# Fitting a helical minibinder to ribonuclease VapC

How does a small protein grip a surface that is part grease and part charge? This site on the ribonuclease VapC from Cyanobacteriota is mostly helical, with aromatic and aliphatic side chains lying among glutamines, acids and an arginine. A binder has to cover the nonpolar surface without stranding polar groups away from water.

The target sequence: MVVDSSGWIEVFTNGVQAERFLALMADESSLVVPAISIFEVFKWVLREHGEAQAIQAAAVMQRGQVVDLDSRLALAAAQLSHALQLPMADSIILATARDRQARLHTMDSDFRGIADVEWIDLIT

The starting binder, 65 residues long: MSLKEYKKEVKKLMKKYKDHPRISRILKDIFKLIKEIEKDPGQKILFQIVRYLYFLVKFIVKKLQ

The predicted pose of the binder on its target:
Amino acid sequence: MVVDSSGWIEVFTNGVQAERFLALMADESSLVVPAISIFEVFKWVLREHGEAQAIQAAAVMQRGQVVDLDSRLALAAAQLSHALQLPMADSIILATARDRQARLHTMDSDFRGIADVEWIDLIT
Amino acid sequence: MSLKEYKKEVKKLMKKYKDHPRISRILKDIFKLIKEIEKDPGQKILFQIVRYLYFLVKFIVKKLQ
């Protein structure tokens, strides 16, 4: 599975859906981590809690299977961005998930209704 | 669970799984984080990382049973 930045931040803030994401991410061997999600989470934690905690959050994420953005995935992501009208980061995350035949779990409503995506509402 | 409860459970698990390399490694990482939080209790992200890594240990242990 893939968890996007919204899911990682939910866990790190102990939000309403944190336990749902924890249960998904407990199987570390099946956890795929797009490198761009590390960028997004690191930047968020750095701003909100400082560098020391951001380094630790990024280290935890890298326990999963990190997938770098290469030219092949970049082209696939660009096609998804155009076809689905997704922002760049979201399209890279979705392309990574589909390349690994993984379901994407997210709280980001930009993904609502997209195939292979489990959109998790704040209140469900 | 409180930080004290995590510390107690982690020490217990470290003794029980001392000969399991993967579990022992994760438990050592948790213990280091607990010690860092004791130095500065306002480190909220680190506490949630302790919680996550503890979930991971419990998952691995459950698969052994």

Every structure and outcome here is a prediction, with no binding measurements behind it. A script chooses the edits, and each mutant is built from the current lead, replacing it only by outperforming it. Edited residues belong to the binder, and the partners they touch belong to the target.

1. What do R22K, K44R and L46M do together? R22 forms a salt bridge with target E28, K44 grazes Q53, and L46 rests on Q53 and Q56. Predicted affinity is essentially unchanged, so the starting design stays. M46 adds contact with target A52, while K22 only brushes E28. Small gains and losses may cancel.

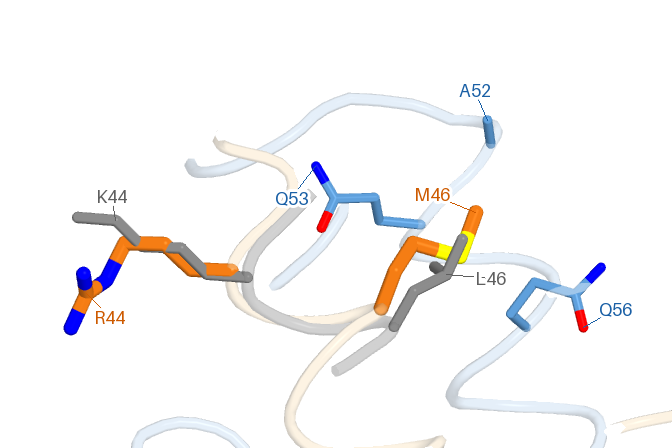
L46M and K44R beside target A52, Q53 and Q56, with old side chains gray, new ones orange and target residues blue. Dashes in these pictures mark polar contacts in a single prediction; the text counts only contacts that most of the models share.

2. How does the binder take L33Q, I45R, L46I and Y52W? L33 skims target Q56, I45 nestles among F12, V45, H49 and Q53, L46 meets Q53 and Q56, and Y52 covers L22, M25 and V60. The modelled interface deteriorates sharply, leaving no reliable pose. Arginine in the largely nonpolar niche of I45 is one plausible cause.

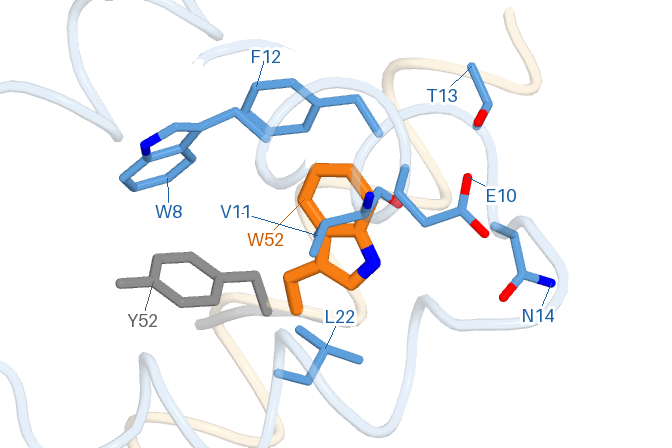
Y52W, overlaid on the lead's pose, near target W8, F12 and L22.

3. What about D29M, Y52P, L53A and F59H? D29 pairs with target R63, L53 leans on it, Y52 covers the nonpolar patch around M25, and F59 lies on A26 and D27. The set is computed to be highly unfavorable. No dependable complex emerges, perhaps because proline disrupts helix 3, the binder's main contact helix.

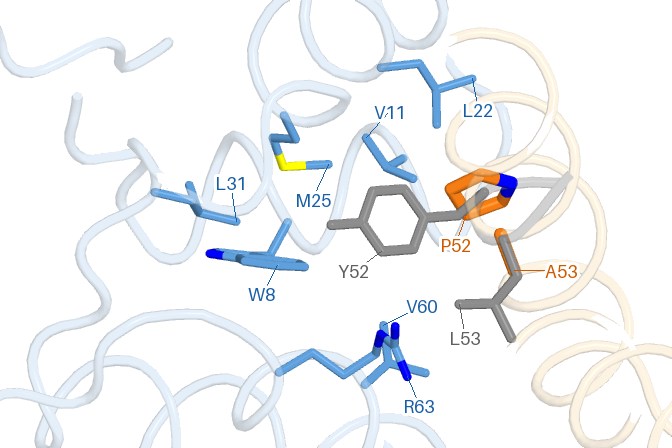
Y52P and L53A, overlaid on the lead's pose, near target M25, V60 and R63.

4. Where do R22W, I26M and L53I take the design? R22 pairs with target E28, while I26 grazes R63 and L53 packs against it. Predicted affinity decreases steeply. M26 now reaches R63, but W22 and I53 have no lasting partners. The new contact apparently cannot repay a lost salt bridge and lost packing.

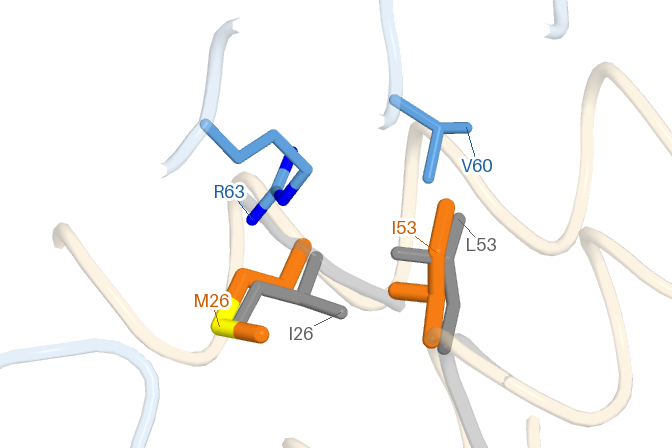
I26M and L53I beside target V60 and R63.

5. What follows from I26R, Y52W and F59N? I26 is just within reach of target R63, Y52 sits on L22, M25 and V60, and F59 covers A26 and D27. The edits are predicted to impair binding severely. W52 does extend to target W8 and L31, but N59 hardly reaches A26. R26 takes over the E28 bridge from binder R22 and sits near target R63, where like charges probably repel.

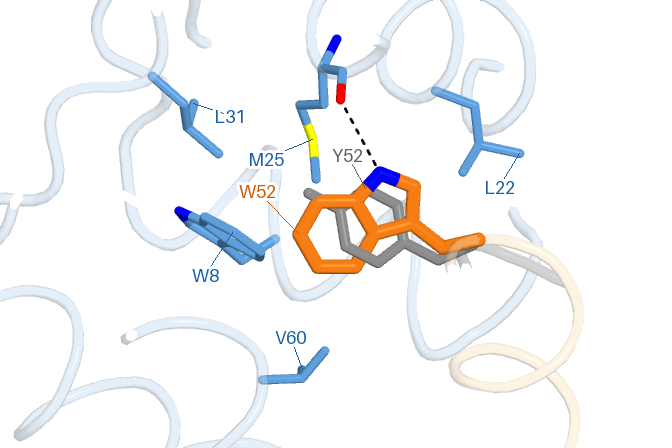
Y52W among target W8, L22, M25, L31 and V60.

6. How do I45A, Q48N, L53N and L56E fare? I45 and Q48 both touch target F12, L53 meets R63, and L56 lies on A26 and E28. The modelled interface deteriorates badly, and the binder's placement becomes uncertain. Stripping three nonpolar side chains and putting an acid near target E28 could explain it.

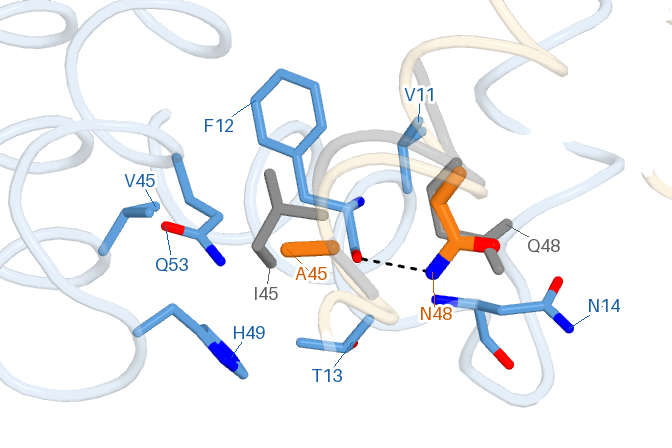
I45A and Q48N near target F12, N14, V45 and H49.

7. What is the effect of L33T, L46N and L53Y? L33 brushes target Q56, L46 packs against Q53 and Q56, and L53 against R63. Predicted affinity falls a long way. Y53 keeps its R63 contact, but T33 and N46 mostly let go, and binder I49 loses target F12. Thinner packing is the likely cost.

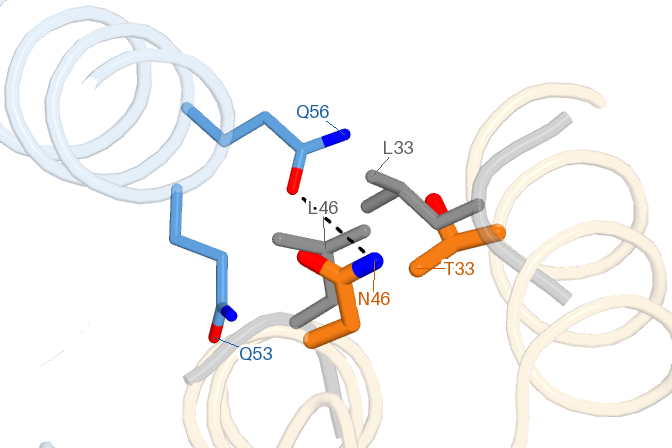
L46N and L33T beside target Q53 and Q56.

8. How does the interface respond to R22E, Q48F, L53F and F59I? These positions currently touch, in order, target E28, F12 and N14, R63, and A26 and D27. The combination is computed to be strongly unfavorable. F48 adds target T13 and F53 adds V60, but I59 loses D27 and E22 finds no steady partner. Reversing the charge that paired with E28 may outweigh the extra packing.

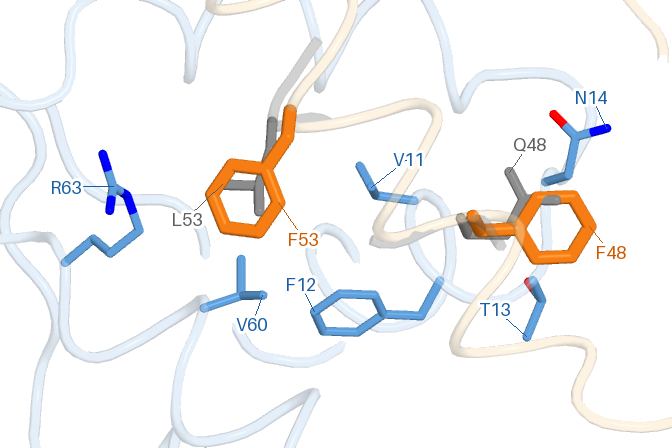
Q48F and L53F near target F12, T13, N14, V60 and R63.

9. What happens with I45T, L46Q and Y52N? I45 fills the niche by target F12, L46 lies along Q53 and Q56, and Y52 covers L22, M25 and V60. The edits are predicted to impair binding greatly, with no trustworthy pose remaining. All three make a packing residue more polar, presumably weakening the drive to bury this face.

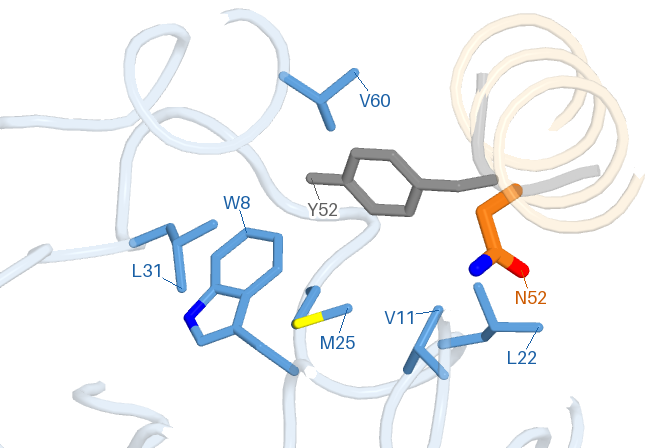
Y52N, overlaid on the lead's pose, near target L22, M25 and V60.

10. What do I26E, L33Y and Y52G bring? I26 and L33 lightly touch target R63 and Q56 respectively, while Y52 packs around M25 and hydrogen-bonds to its backbone. Predicted affinity decreases sharply. E26 bridges to target R63 but also approaches the like-charged E28, and Y33 makes only glancing contact. G52 hardly touches L22, so an uncovered nonpolar patch is a likely culprit.

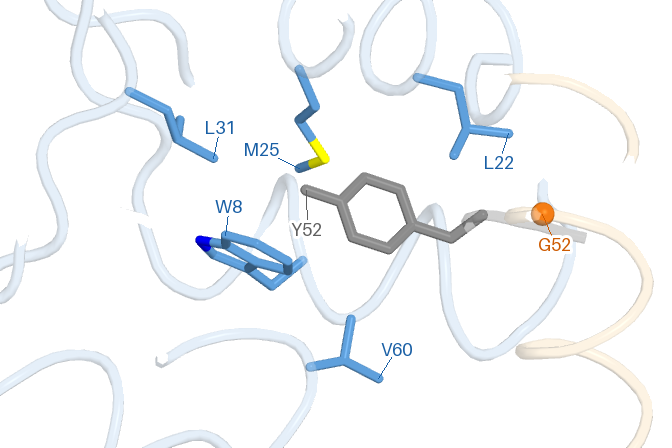
Y52G facing target W8, L22, M25, L31 and V60.

11. And K44I, Q48K, I49T and Y52K? K44 grazes target Q53, Q48 meets F12 and N14, I49 spans F12, Q56 and V60, and Y52 shares V60. The modelled interface deteriorates drastically, and no convincing pose is found. Lysine at 52 would carry a charge into nonpolar surroundings, probably at a high price.

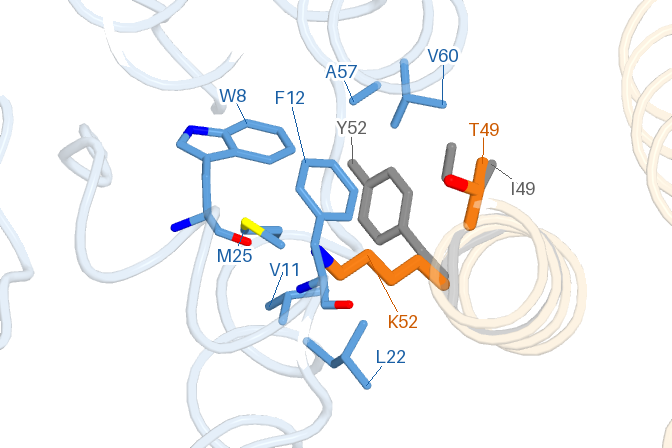
Y52K and I49T, overlaid on the lead's pose, near target F12, L22 and V60.

12. What comes of F47A, Q48N and Y52L? F47 has no regular partner, Q48 rests on target F12 and N14, and Y52 on L22, M25 and V60. Predicted affinity holds about level, and the current lead stays. N48 adds a hydrogen bond to the F12 backbone. L52 loses tyrosine's hydrogen bond but covers the same patch plus target V11, suggesting that nonpolar coverage matters more than the hydroxyl.

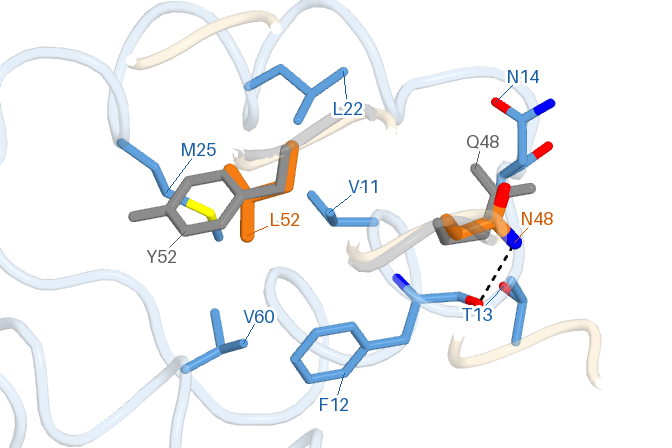
Y52L and Q48N near target V11, F12, N14, L22 and M25.

13. How do R22M, L46I, Q48R and F55L play out? R22 pairs with target E28, L46 meets Q53 and Q56, Q48 touches F12 and N14, and F55 rests on L22. The result is computed to be very unfavorable. With no settled pose, contacts cannot explain it, though methionine cannot preserve the salt bridge.

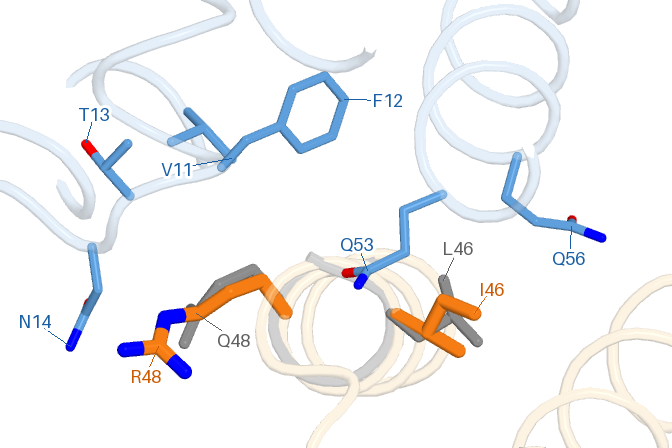
Q48R and L46I near target F12, N14, Q53 and Q56.

14. What changes with R22Q, L46I, R51Q and F59N? R22 pairs with target E28, and R51 with E19 while also touching N14 and L22. L46 meets Q53 and Q56, and F59 covers A26 and D27. Predicted affinity decreases. I46 keeps its neighbors and N59 keeps A26, but neither new glutamine holds a partner, pointing to the lost arginine contacts as a cause.

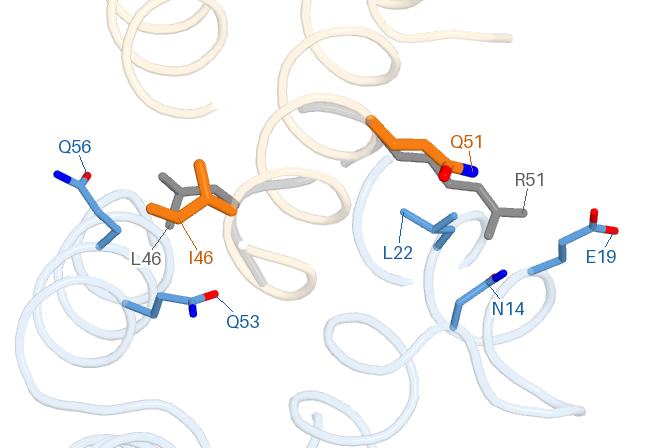
L46I and R51Q near target N14, E19, L22, Q53 and Q56.

15. What do L46V, Q48N and F55Y add up to? L46 lies on target Q53 and Q56, Q48 on F12 and N14, and F55 on L22. The trio is predicted to improve binding and becomes the current lead. All three keep their partners, while the backbone of V46 hydrogen-bonds to Q53 and N48 bonds to the F12 backbone. Binder Y52 also reaches target W8. Shorter side chains may seat the helix more closely, though no edit can be credited alone.

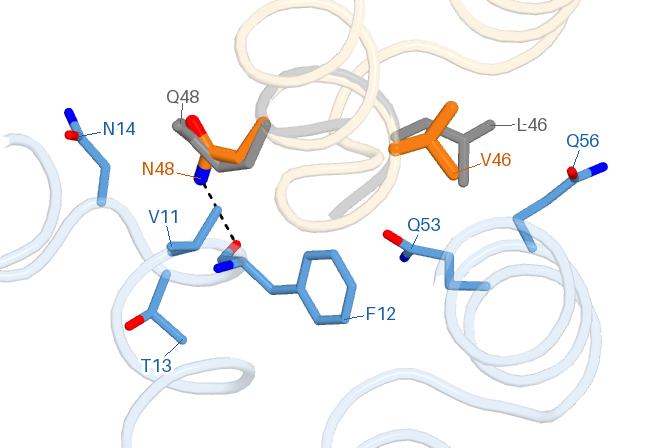
Q48N and L46V near target F12, N14, Q53 and Q56.

16. How do I26L, K44R, I49K and Y52K affect this lead? I26 grazes target R63, K44 touches T13 and Q53, and I49 and Y52 together cover W8, F12, L22 and V60, among others. The modelled interface deteriorates severely, with no credible pose. Two lysines facing that nonpolar surface are the likeliest reason.

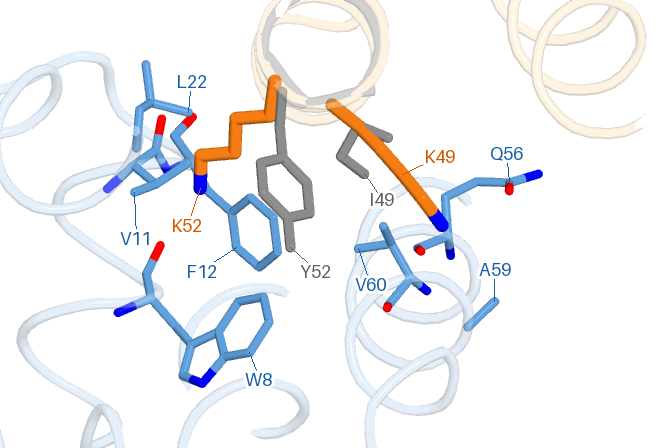
Y52K and I49K, overlaid on the lead's pose, near target W8, F12, L22 and V60.

17. What about Q43M, K44I, I45V and L56V? Q43 touches target Q53, K44 meets T13 and Q53, I45 occupies the F12 niche, and L56 lies on A26 and E28. Predicted affinity increases, and all four edits enter the current lead. I44 trades T13 for target H49, and the other three keep their partners, although binder R51 loses its bridge to E19. The contacts do not clearly explain the gain, but a more nonpolar start to helix 3 may help.

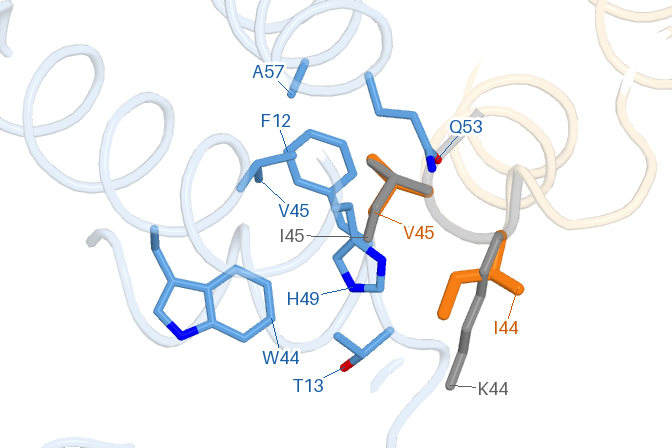
I45V and K44I near target F12, T13, V45, H49 and Q53.

18. What results from M43F, V45Y, Y55H and V56I? M43 touches target Q53, binder V45 sits in the F12 niche, Y55 rests on L22, and V56 on A26 and E28. The set is computed to be strongly unfavorable. F43 adds target A52, H55 hydrogen-bonds to E19, and I56 keeps its partners. Y45 reaches T13 and W44 but leaves F12, and binder I44 loses its backbone bond to Q53, so the ring may be too large for the niche.

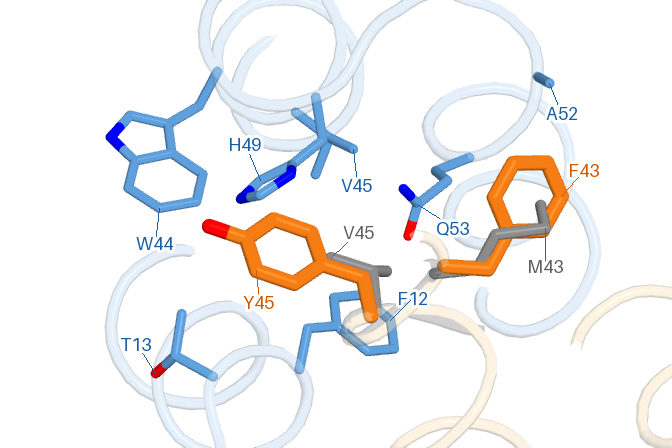
V45Y and M43F near target F12, T13, W44, H49 and Q53.

The best design is mutant 17, which carries Q43M, K44I, I45V, L46V, Q48N, F55Y and L56V. Its interface is confidently modelled, and it is predicted to bind far better than the start.

Its sequence: MSLKEYKKEVKKLMKKYKDHPRISRILKDIFKLIKEIEKDPGMIVVFNIVRYLYYVVKFIVKKLQ

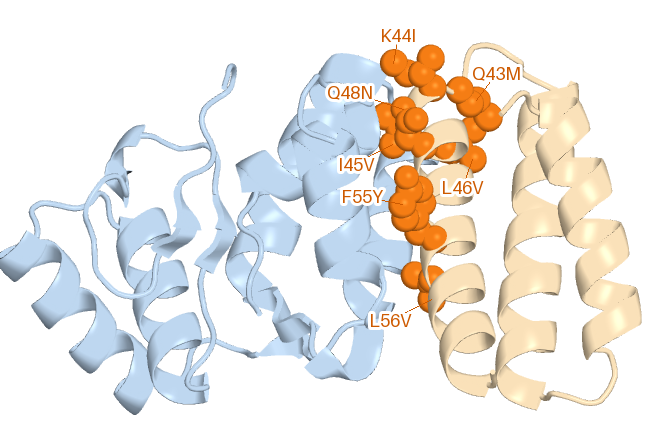
The final complex, with the target pale blue, the binder pale orange and side chains that differ from the start as orange spheres.

So what does this target want? Edits always came in groups, so these preferences are inferences. The predictions favor a nonpolar stripe along binder helix 3: valine or isoleucine at 45 in the niche by target F12, isoleucine at 49, and tyrosine or leucine at 52 over target L22, M25 and V60. Leucine at 53, a ring at 55, a compact aliphatic residue at 56 and phenylalanine at 59 continue the stripe.

Near the start of that helix, they favor nonpolar residues at 43, 44 and 46, backbone hydrogen bonds to target Q53, and asparagine at 48 bonding to the backbone of target F12. At the rim, the best design keeps binder R22 paired with target E28 and binder D29 with target R63.

The predictions disfavor charged or small polar residues at 45, 49 and 52, glycine or proline at 52, and a bulky ring at 45. A charge at binder position 26 also looks risky, since either sign finds a like-charged target neighbor. Extra contacts alone are a poor guide, as several mutants gain them while predicted affinity falls.